Substitutions in an antibody Fv modelled against GrlR

A lone histidine, set in a β-strand among small and nonpolar residues, marks the surface examined here on GrlR, a negative regulator of type III secretion in Pseudomonadota. All structures and binding outcomes below were predicted by computer, and none was measured.

Target sequence: MTVEALWSVEFVSNAGDVGAGVAIFENGNIYGGDGTYYYTGKYKIANSQVDATVKVVHYAGQPLSIFGHDPQPFDLTIGGPVSDSVMNLAGIRMDDVSKHMGLRLTKRAELP

Starting Fv: VH: EVQLLESGGDLIQPGGSLRLSCAASGVTISSYHMSWVRQAPGKGLEWVSIIHYKGRTFYADSVKGRFTISRDNSKNTLYLQMHSLRAEDTAVYYCARHPDYTPMDVWGKGTTVTVSS VL: DIVMTQSPSFLSASVGDRVTITCRASQGILGPLAWYQQKPGKAPKLLIQAANRLQSGVPSRFSGSGSGTEFTLTISSLQPEDFATYYCQQDLFMQYTFGQGTKVEIK

Folding the sequences together gives this model.
């Protein structure tokens, strides 16, 4: 089973704010973004689990994330069960563990 | 001191409707997420619904389509409108406050809904 | 949907005992877990958030630990006032799920 693909990401913070974006998983790397933030990171697969670390950086528009006012970069730890079609993952802010989120990834395209 | 007081619980027949109220004092409820949680007699806690401080709502699958959470900010009051009530909706209903990024830290004392034929 | 399973469902212990309650999630949740205490006839009281962060005013004999799928609540020295039912709760995707509860009786 491979997670290498283009994924849509729908996310909900524990403050109840929602967002959406896209992410590419390829060769242990994550690349993606939405209209306001871009994402870069790394992932590993072991025991049918994905573990990832992702940096989130403001690049456009108002610096409002699903966690509120976030003009500075921040890091997420993300993990959960692997699937080849839909992954329901958990994410947590590395700078503030009280801030966390659910992420639903849906495979949208195979990589070229 | 923050206090939440539920009211509107009653005995009602299956298929009936009720509206529960949660009056808040010592807190502005529009600044917080607010939830309803219920507990059937002798059973555990079951989350029912939440309203986000910006107004977005979420529901447990067991009540979706039958229950509506709402609030009146001018009255500082949270509501749960219940329709198509069933015997399994019998419970004590609590309202609860969620500070930003914190679980339910303030609870009301509950109001009892009994649905029986 | 995430199912939270507590063990044991029922526990009897003496004053001064160390008590451990386990909560297992059906999938990894990383750390958004909360613990509540409920005494008979009363509303629940929040004890712990984020798996291990103790709420203000909660005695230090309570502690939480764990990550991923397994979390524990520990009472280091059980007191008579700790007779209660304890619930874990997760909130991933704004879908709040409680464990079925663990009733603790003092011998």
């Amino acid at each position: 089973m491979t997670v290498e693909a283009l994924w849509s990401v729908e996310f909900v913070s524990n403050a109840g704010d929602v967002g959406a974006g896209v992410a590419i998983f390829e060769n242990g790397n994550i690349y993606g973004g939405d209209g306001t933030y871009y994402y870069t990171g790394k992932y590993k697969i072991a025991n049918s689990q994905v573990d990832a670390t992702v940096k989130v950086v403001h690049y456009a528009g108002q610096p409002l994330s699903i966690f509120g006012h976030d003009p500075q970069p921040f890091d997420l730890t993300i993990g959960g069960p692997v699937s080849d079609s839909v992954m329901n993952l958990a994410g947590i802010r590395m700078d503030d563990v009280s801030k966390h989120m659910g992420l639903r990834l849906t495979k949208r395209a195979e990589l070229p | 001191e923050v206090q939440l007081l539920e009211s509107g619980g009653d005995l009602i027949q299956p298929g009936g409707s009720l509206r529960l109220s949660c009056a808040a004092s010592g807190v502005t409820i529009s600044s917080y997420h607010m939830s309803w949680v219920r507990q059937a007699p002798g059973k555990g806690l079951e989350w029912v619904s939440i309203i986000h401080y910006k107004g977005r709502t979420f529901y447990a699958d067991s009540v979706k389509g039958r229950f509506t959470i709402s609030r009146d900010n001018s009255k500082n009051t949270l509501y749960l409108q219940m329709h198509s009530l069933r015997a399994e909706d019998t419970a004590v209903y609590y309202c609860a406050r969620h500070p930003d990024y914190t679980p339910m830290d303030v609870w009301g004392k509950g109001t009892t809904v009994t649905v029986s034929s | 949907d995430i199912v939270m399973t507590q063990s044991p469902s029922f526990l009897s212990a003496s004053v001064g005992d160390r008590v451990t309650i386990t909560c297992r999630a059906s999938q990894g949740i990383l750390g958004p877990l909360a613990w509540y205490q409920q005494k008979p006839g009363k509303a629940p009281k929040l004890l712990i958030q984020a798996a291990n962060r103790l709420q203000s005013g909660v005695p230090s004999r309570f502690s939480g630990s764990g990550s991923g799928t397994e979390f524990t609540l520990t009472i280091s020295s059980l007191q008579p006032e700790d007779f209660a039912t304890y619930y874990c709760q997760q909130d991933l995707f704004m879908q709040y799920t409680f464990g079925q509860g663990t009733k603790v009786e003092i011998k």

Numbering is sequential along each chain. Antibody residues are labelled heavy or light, and all others belong to the target. Each variant was made from the best design so far, the incumbent, and compared with it. The first incumbent was the starting Fv, which could not be placed reliably on GrlR.

(1) Light D91E, in CDR-L3, left predicted binding essentially unchanged. The substitution lengthened the side chain while keeping its negative charge. Neither design had a dependable pose, so contacts could not be compared, and the starting Fv remained the incumbent.

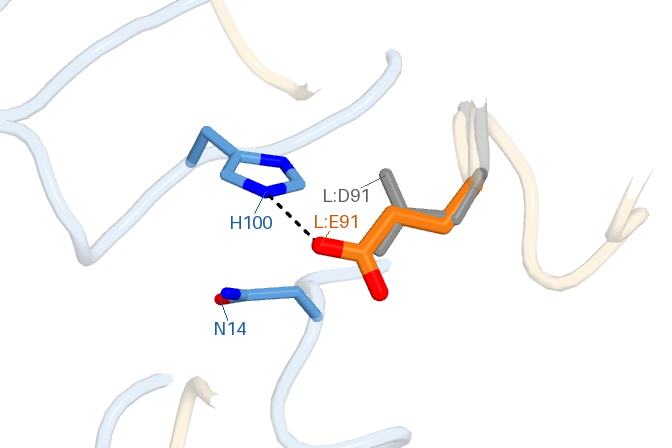
Light D91E near target N14 and H100, with the old side chain in gray, the new one in orange and target residues in blue. Dashes in these pictures mark polar contacts in a single prediction; the discussion ignores those that don't recur across predictions.

(2) Light F93E, in the same loop, was predicted to impair binding. A carboxylate replaced an aromatic ring, but the placement stayed uncertain and no particular contact could account for the decline. The variant was discarded.

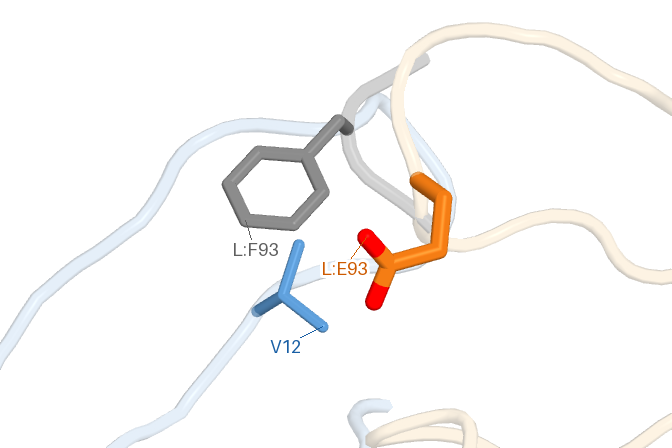
Light F93E near target V12, with the old binder laid onto the new pose.

(3) With light F93I, predicted binding was reduced. Isoleucine kept the position hydrophobic but exchanged a flat ring for a smaller, branched group. Again there was no trustworthy pose to interpret, and the substitution was dropped.

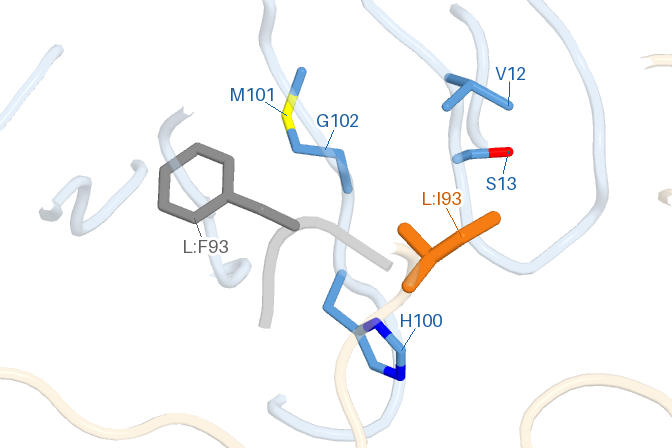
Light F93I near target V12, H100 and G102, with the old binder laid onto the new pose.

(4) Heavy H33Q, in CDR-H1, was predicted to bind far more tightly. A well-defined complex emerged, in which the glutamine hydrogen-bonded to the backbone of target N14 and lay against A15. Its flexible amide may reach this loop backbone more readily than a histidine ring, although the earlier design offered no reliable contacts for comparison. This variant became the incumbent.

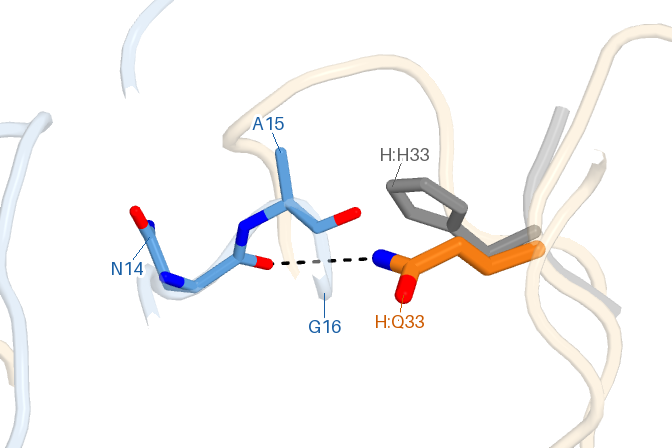
Heavy H33Q beside target N14, A15 and G16.

(5) Light F93M greatly reduced predicted binding. The phenylalanine had rested on target V12, N88, G102, L103 and R104, whereas methionine no longer reached N88 or R104. A broad ring probably covers this patch of sheet, where G102 leaves room, better than a narrow chain does. A new salt bridge between heavy K54 and target D17 did not compensate, and phenylalanine was kept.

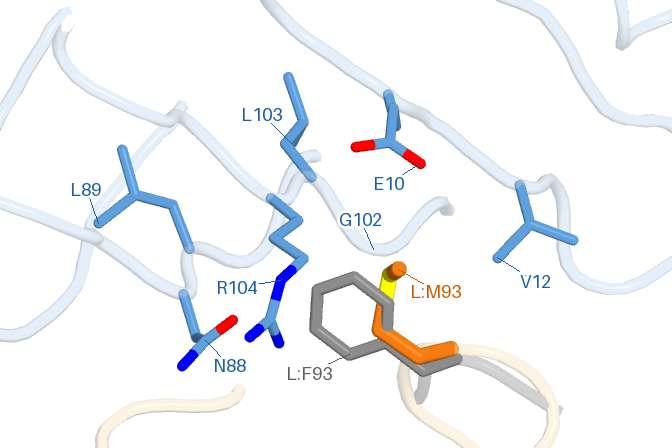
Light F93M among target V12, N88, G102, L103 and R104.

(6) Light F93T was predicted to bind far more weakly. The complex lost its defined pose, so no contacts could be assigned to the threonine. This short, partly polar side chain presumably could not span the surface from target V12 to R104 as the ring had. The incumbent stood.

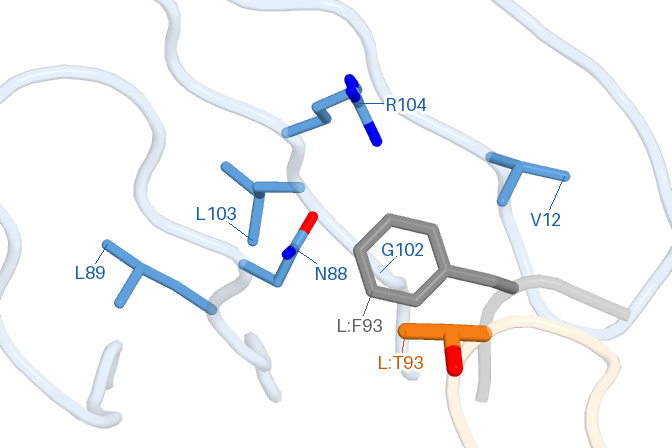
Light F93T with target V12, N88, G102, L103 and R104.

(7) Light L30P, in CDR-L1, was predicted to impair binding. Leucine had contacted target I78, A90, G91 and I92, but proline retained only A90 and I92. Its compact ring apparently covered too little of this largely nonpolar patch, and may also have constrained the loop. Heavy K54 again gained a salt bridge to target D17, but the variant was set aside.

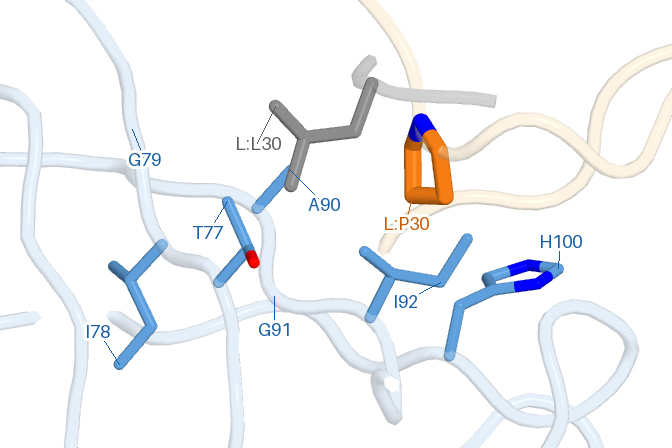
Light L30P facing target I78, A90, G91 and I92.

(8) Predicted binding fell sharply with light F93L. The phenylalanine's contacts around target G102 gave way to an uncertain placement of the whole Fv. Together with the other replacements here, this suggested that hydrophobicity was insufficient and that the size and flatness of the ring mattered. Leucine was not adopted.

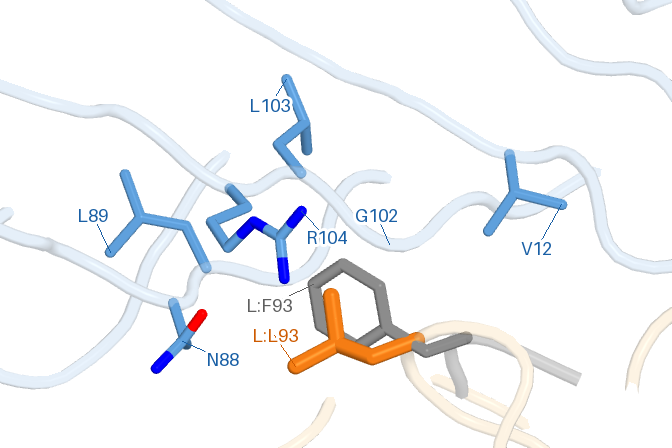
Light F93L with target V12, N88, G102, L103 and R104.

(9) Light M94L, in CDR-L3, was predicted to bind more weakly. Methionine had lain along target V12, N14 and G16, and the shorter, branched leucine lost G16, which may have carried some cost. Elsewhere, heavy K54 formed its salt bridge with target D17 and light P32 gained contact with target I92. The incumbent was nevertheless retained.

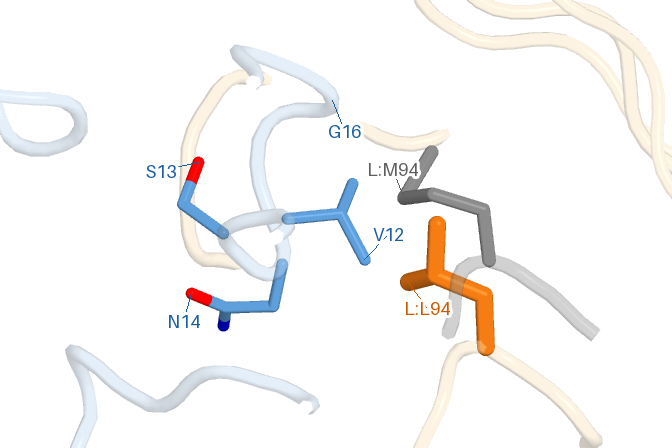
Light M94L alongside target V12, N14 and G16.

(10) Light G31K, in CDR-L1, improved predicted binding. Like the glycine before it, the lysine only grazed target I92, while neighbouring light P32 settled against that residue. Replacing a flexible glycine may have steadied the loop, but the same light P32 contact had appeared in the preceding variant, so it was not a sufficient explanation. The substitution was carried forward.

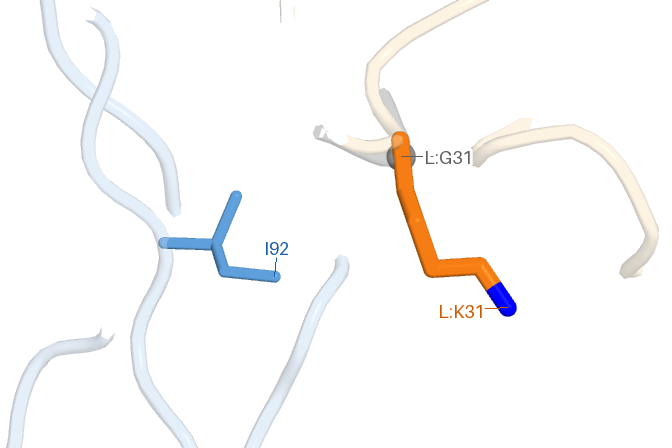
Light G31K near target I92.

(11) Light I29L, also in CDR-L1, was predicted to impair binding severely. Both isomers made only marginal contact with target A90, so direct contacts did not explain the size of the effect. Light P32 lost its contact with target I92, suggesting that isoleucine helped support the shape of the loop. The incumbent was unchanged.

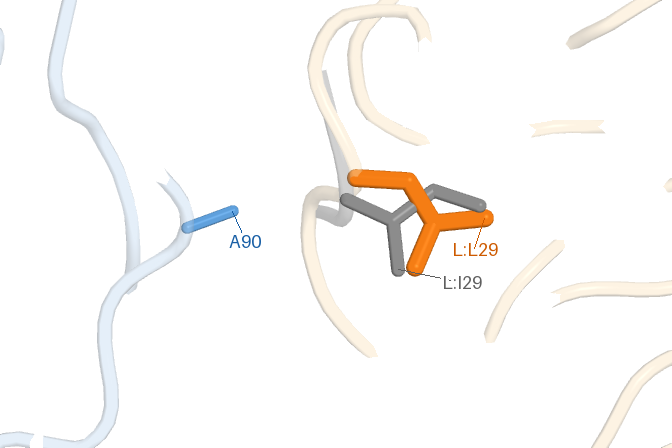
Light I29L near target A90.

(12) Light P32I, further along that loop, was predicted to bind more tightly. Proline and isoleucine both lay against target I92 and H100, so no new partner accounted for the gain. The larger aliphatic side chain may have fitted these residues more closely, or removing proline may have relaxed the backbone. This variant took over as the incumbent.

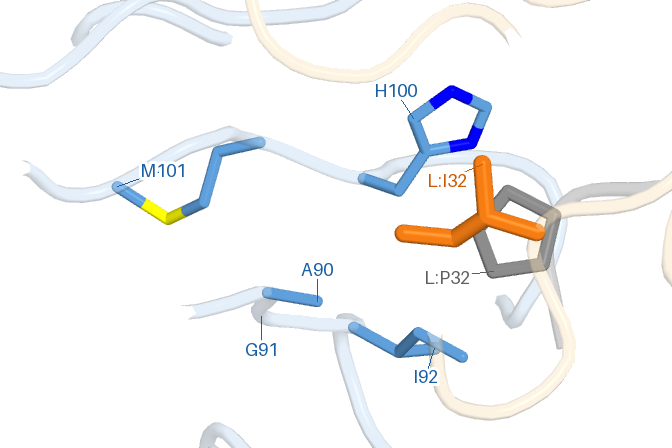
Light P32I beside target I92 and H100.

(13) Light D91Y greatly reduced predicted binding. Aspartate had sat against target H100 and hydrogen-bonded to it, whereas with tyrosine the Fv could no longer be positioned reliably. The bulky ring probably crowded the histidine while removing a well-placed carboxylate. Aspartate was kept.

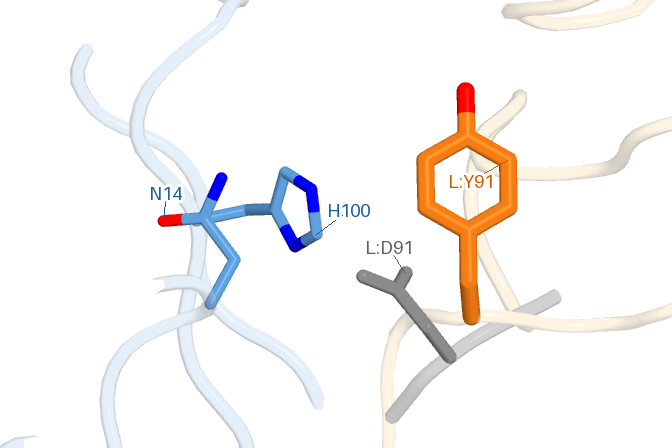
Light D91Y near target N14 and H100.

(14) Light M94L, now made in an incumbent carrying light G31K and P32I, left predicted binding about the same. As before, leucine held target V12 and N14 but lost G16. That contact therefore seemed dispensable in this background, and any cost of leucine appeared to depend on the rest of the interface. Methionine stayed.

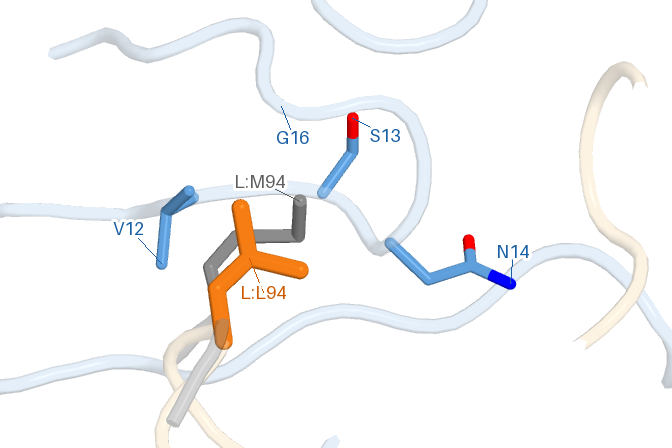
Light M94L alongside target V12, N14 and G16.

(15) Heavy H52N, in CDR-H2, was predicted to improve binding. Histidine had hydrogen-bonded to target D17 and the A15 backbone while resting on G16. Asparagine bonded to the backbones of both A15 and G16, and heavy Y53 now lay against D17 and hydrogen-bonded to it. The small amide seemed to suit this turn, where alanine and glycine leave the backbone accessible. The gain came despite the loss of a hydrogen bond from heavy Q33 to the target G16 backbone and of a salt bridge from light R53 to target D96. The substitution was retained.

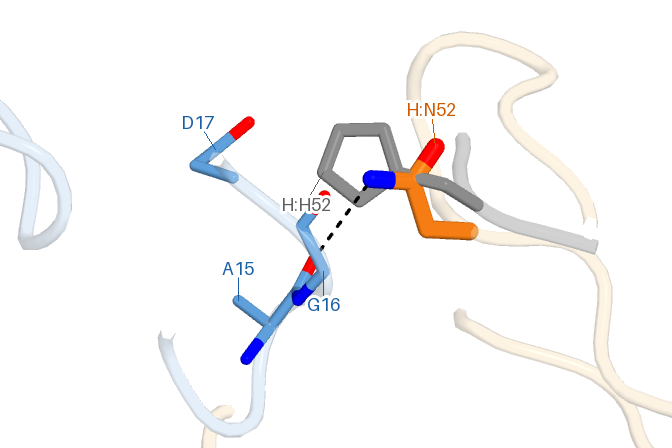
Heavy H52N beside target A15, G16 and D17.

The best design overall combined heavy H33Q and H52N with light G31K and P32I. It had a confidently modelled interface and was predicted to bind far more tightly than the starting Fv.

Final Fv: VH: EVQLLESGGDLIQPGGSLRLSCAASGVTISSYQMSWVRQAPGKGLEWVSIINYKGRTFYADSVKGRFTISRDNSKNTLYLQMHSLRAEDTAVYYCARHPDYTPMDVWGKGTTVTVSS VL: DIVMTQSPSFLSASVGDRVTITCRASQGILKILAWYQQKPGKAPKLLIQAANRLQSGVPSRFSGSGSGTEFTLTISSLQPEDFATYYCQQDLFMQYTFGQGTKVEIK

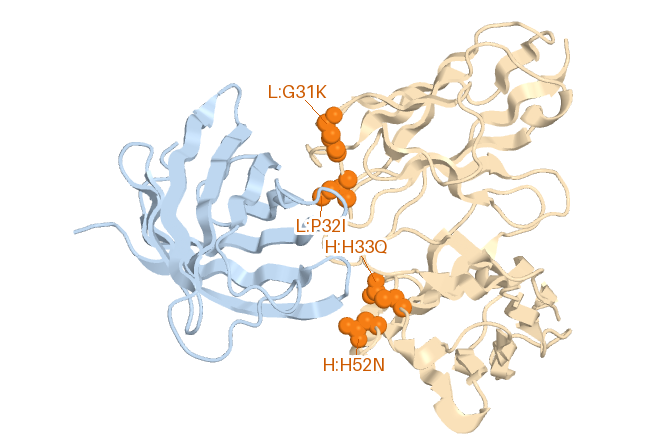
The final complex, with GrlR in pale blue, the Fv in pale orange and side chains that differ from the start as orange spheres.

Against GrlR, the predictions favored polar recognition of the N14–D17 turn combined with nonpolar coverage of the adjacent sheet. At the turn, amides at heavy 33 and 52 were preferred to histidines, and both bonded to the target backbone. Heavy Y53 and K54 engaged target D17, heavy R56 and F58 contacted G16, and heavy Y101 reached from N14 to F67 and K99, although none of these positions was varied.

On the sheet, the predictions favored phenylalanine at light 93 over target G102, leucine at light 30 across I78 and A90–I92, isoleucine at light 32 against I92 and H100, and aspartate at light 91 to bond with H100. Isoleucine at light 29 and lysine at light 31 were also preferred, possibly for their effect on loop shape, and leucine offered no advantage over methionine at light 94. The choices predicted to be worth avoiding were non-aromatic residues at light 93, a bulky ring at light 91, leucine at light 29 and proline at light 30 or 32.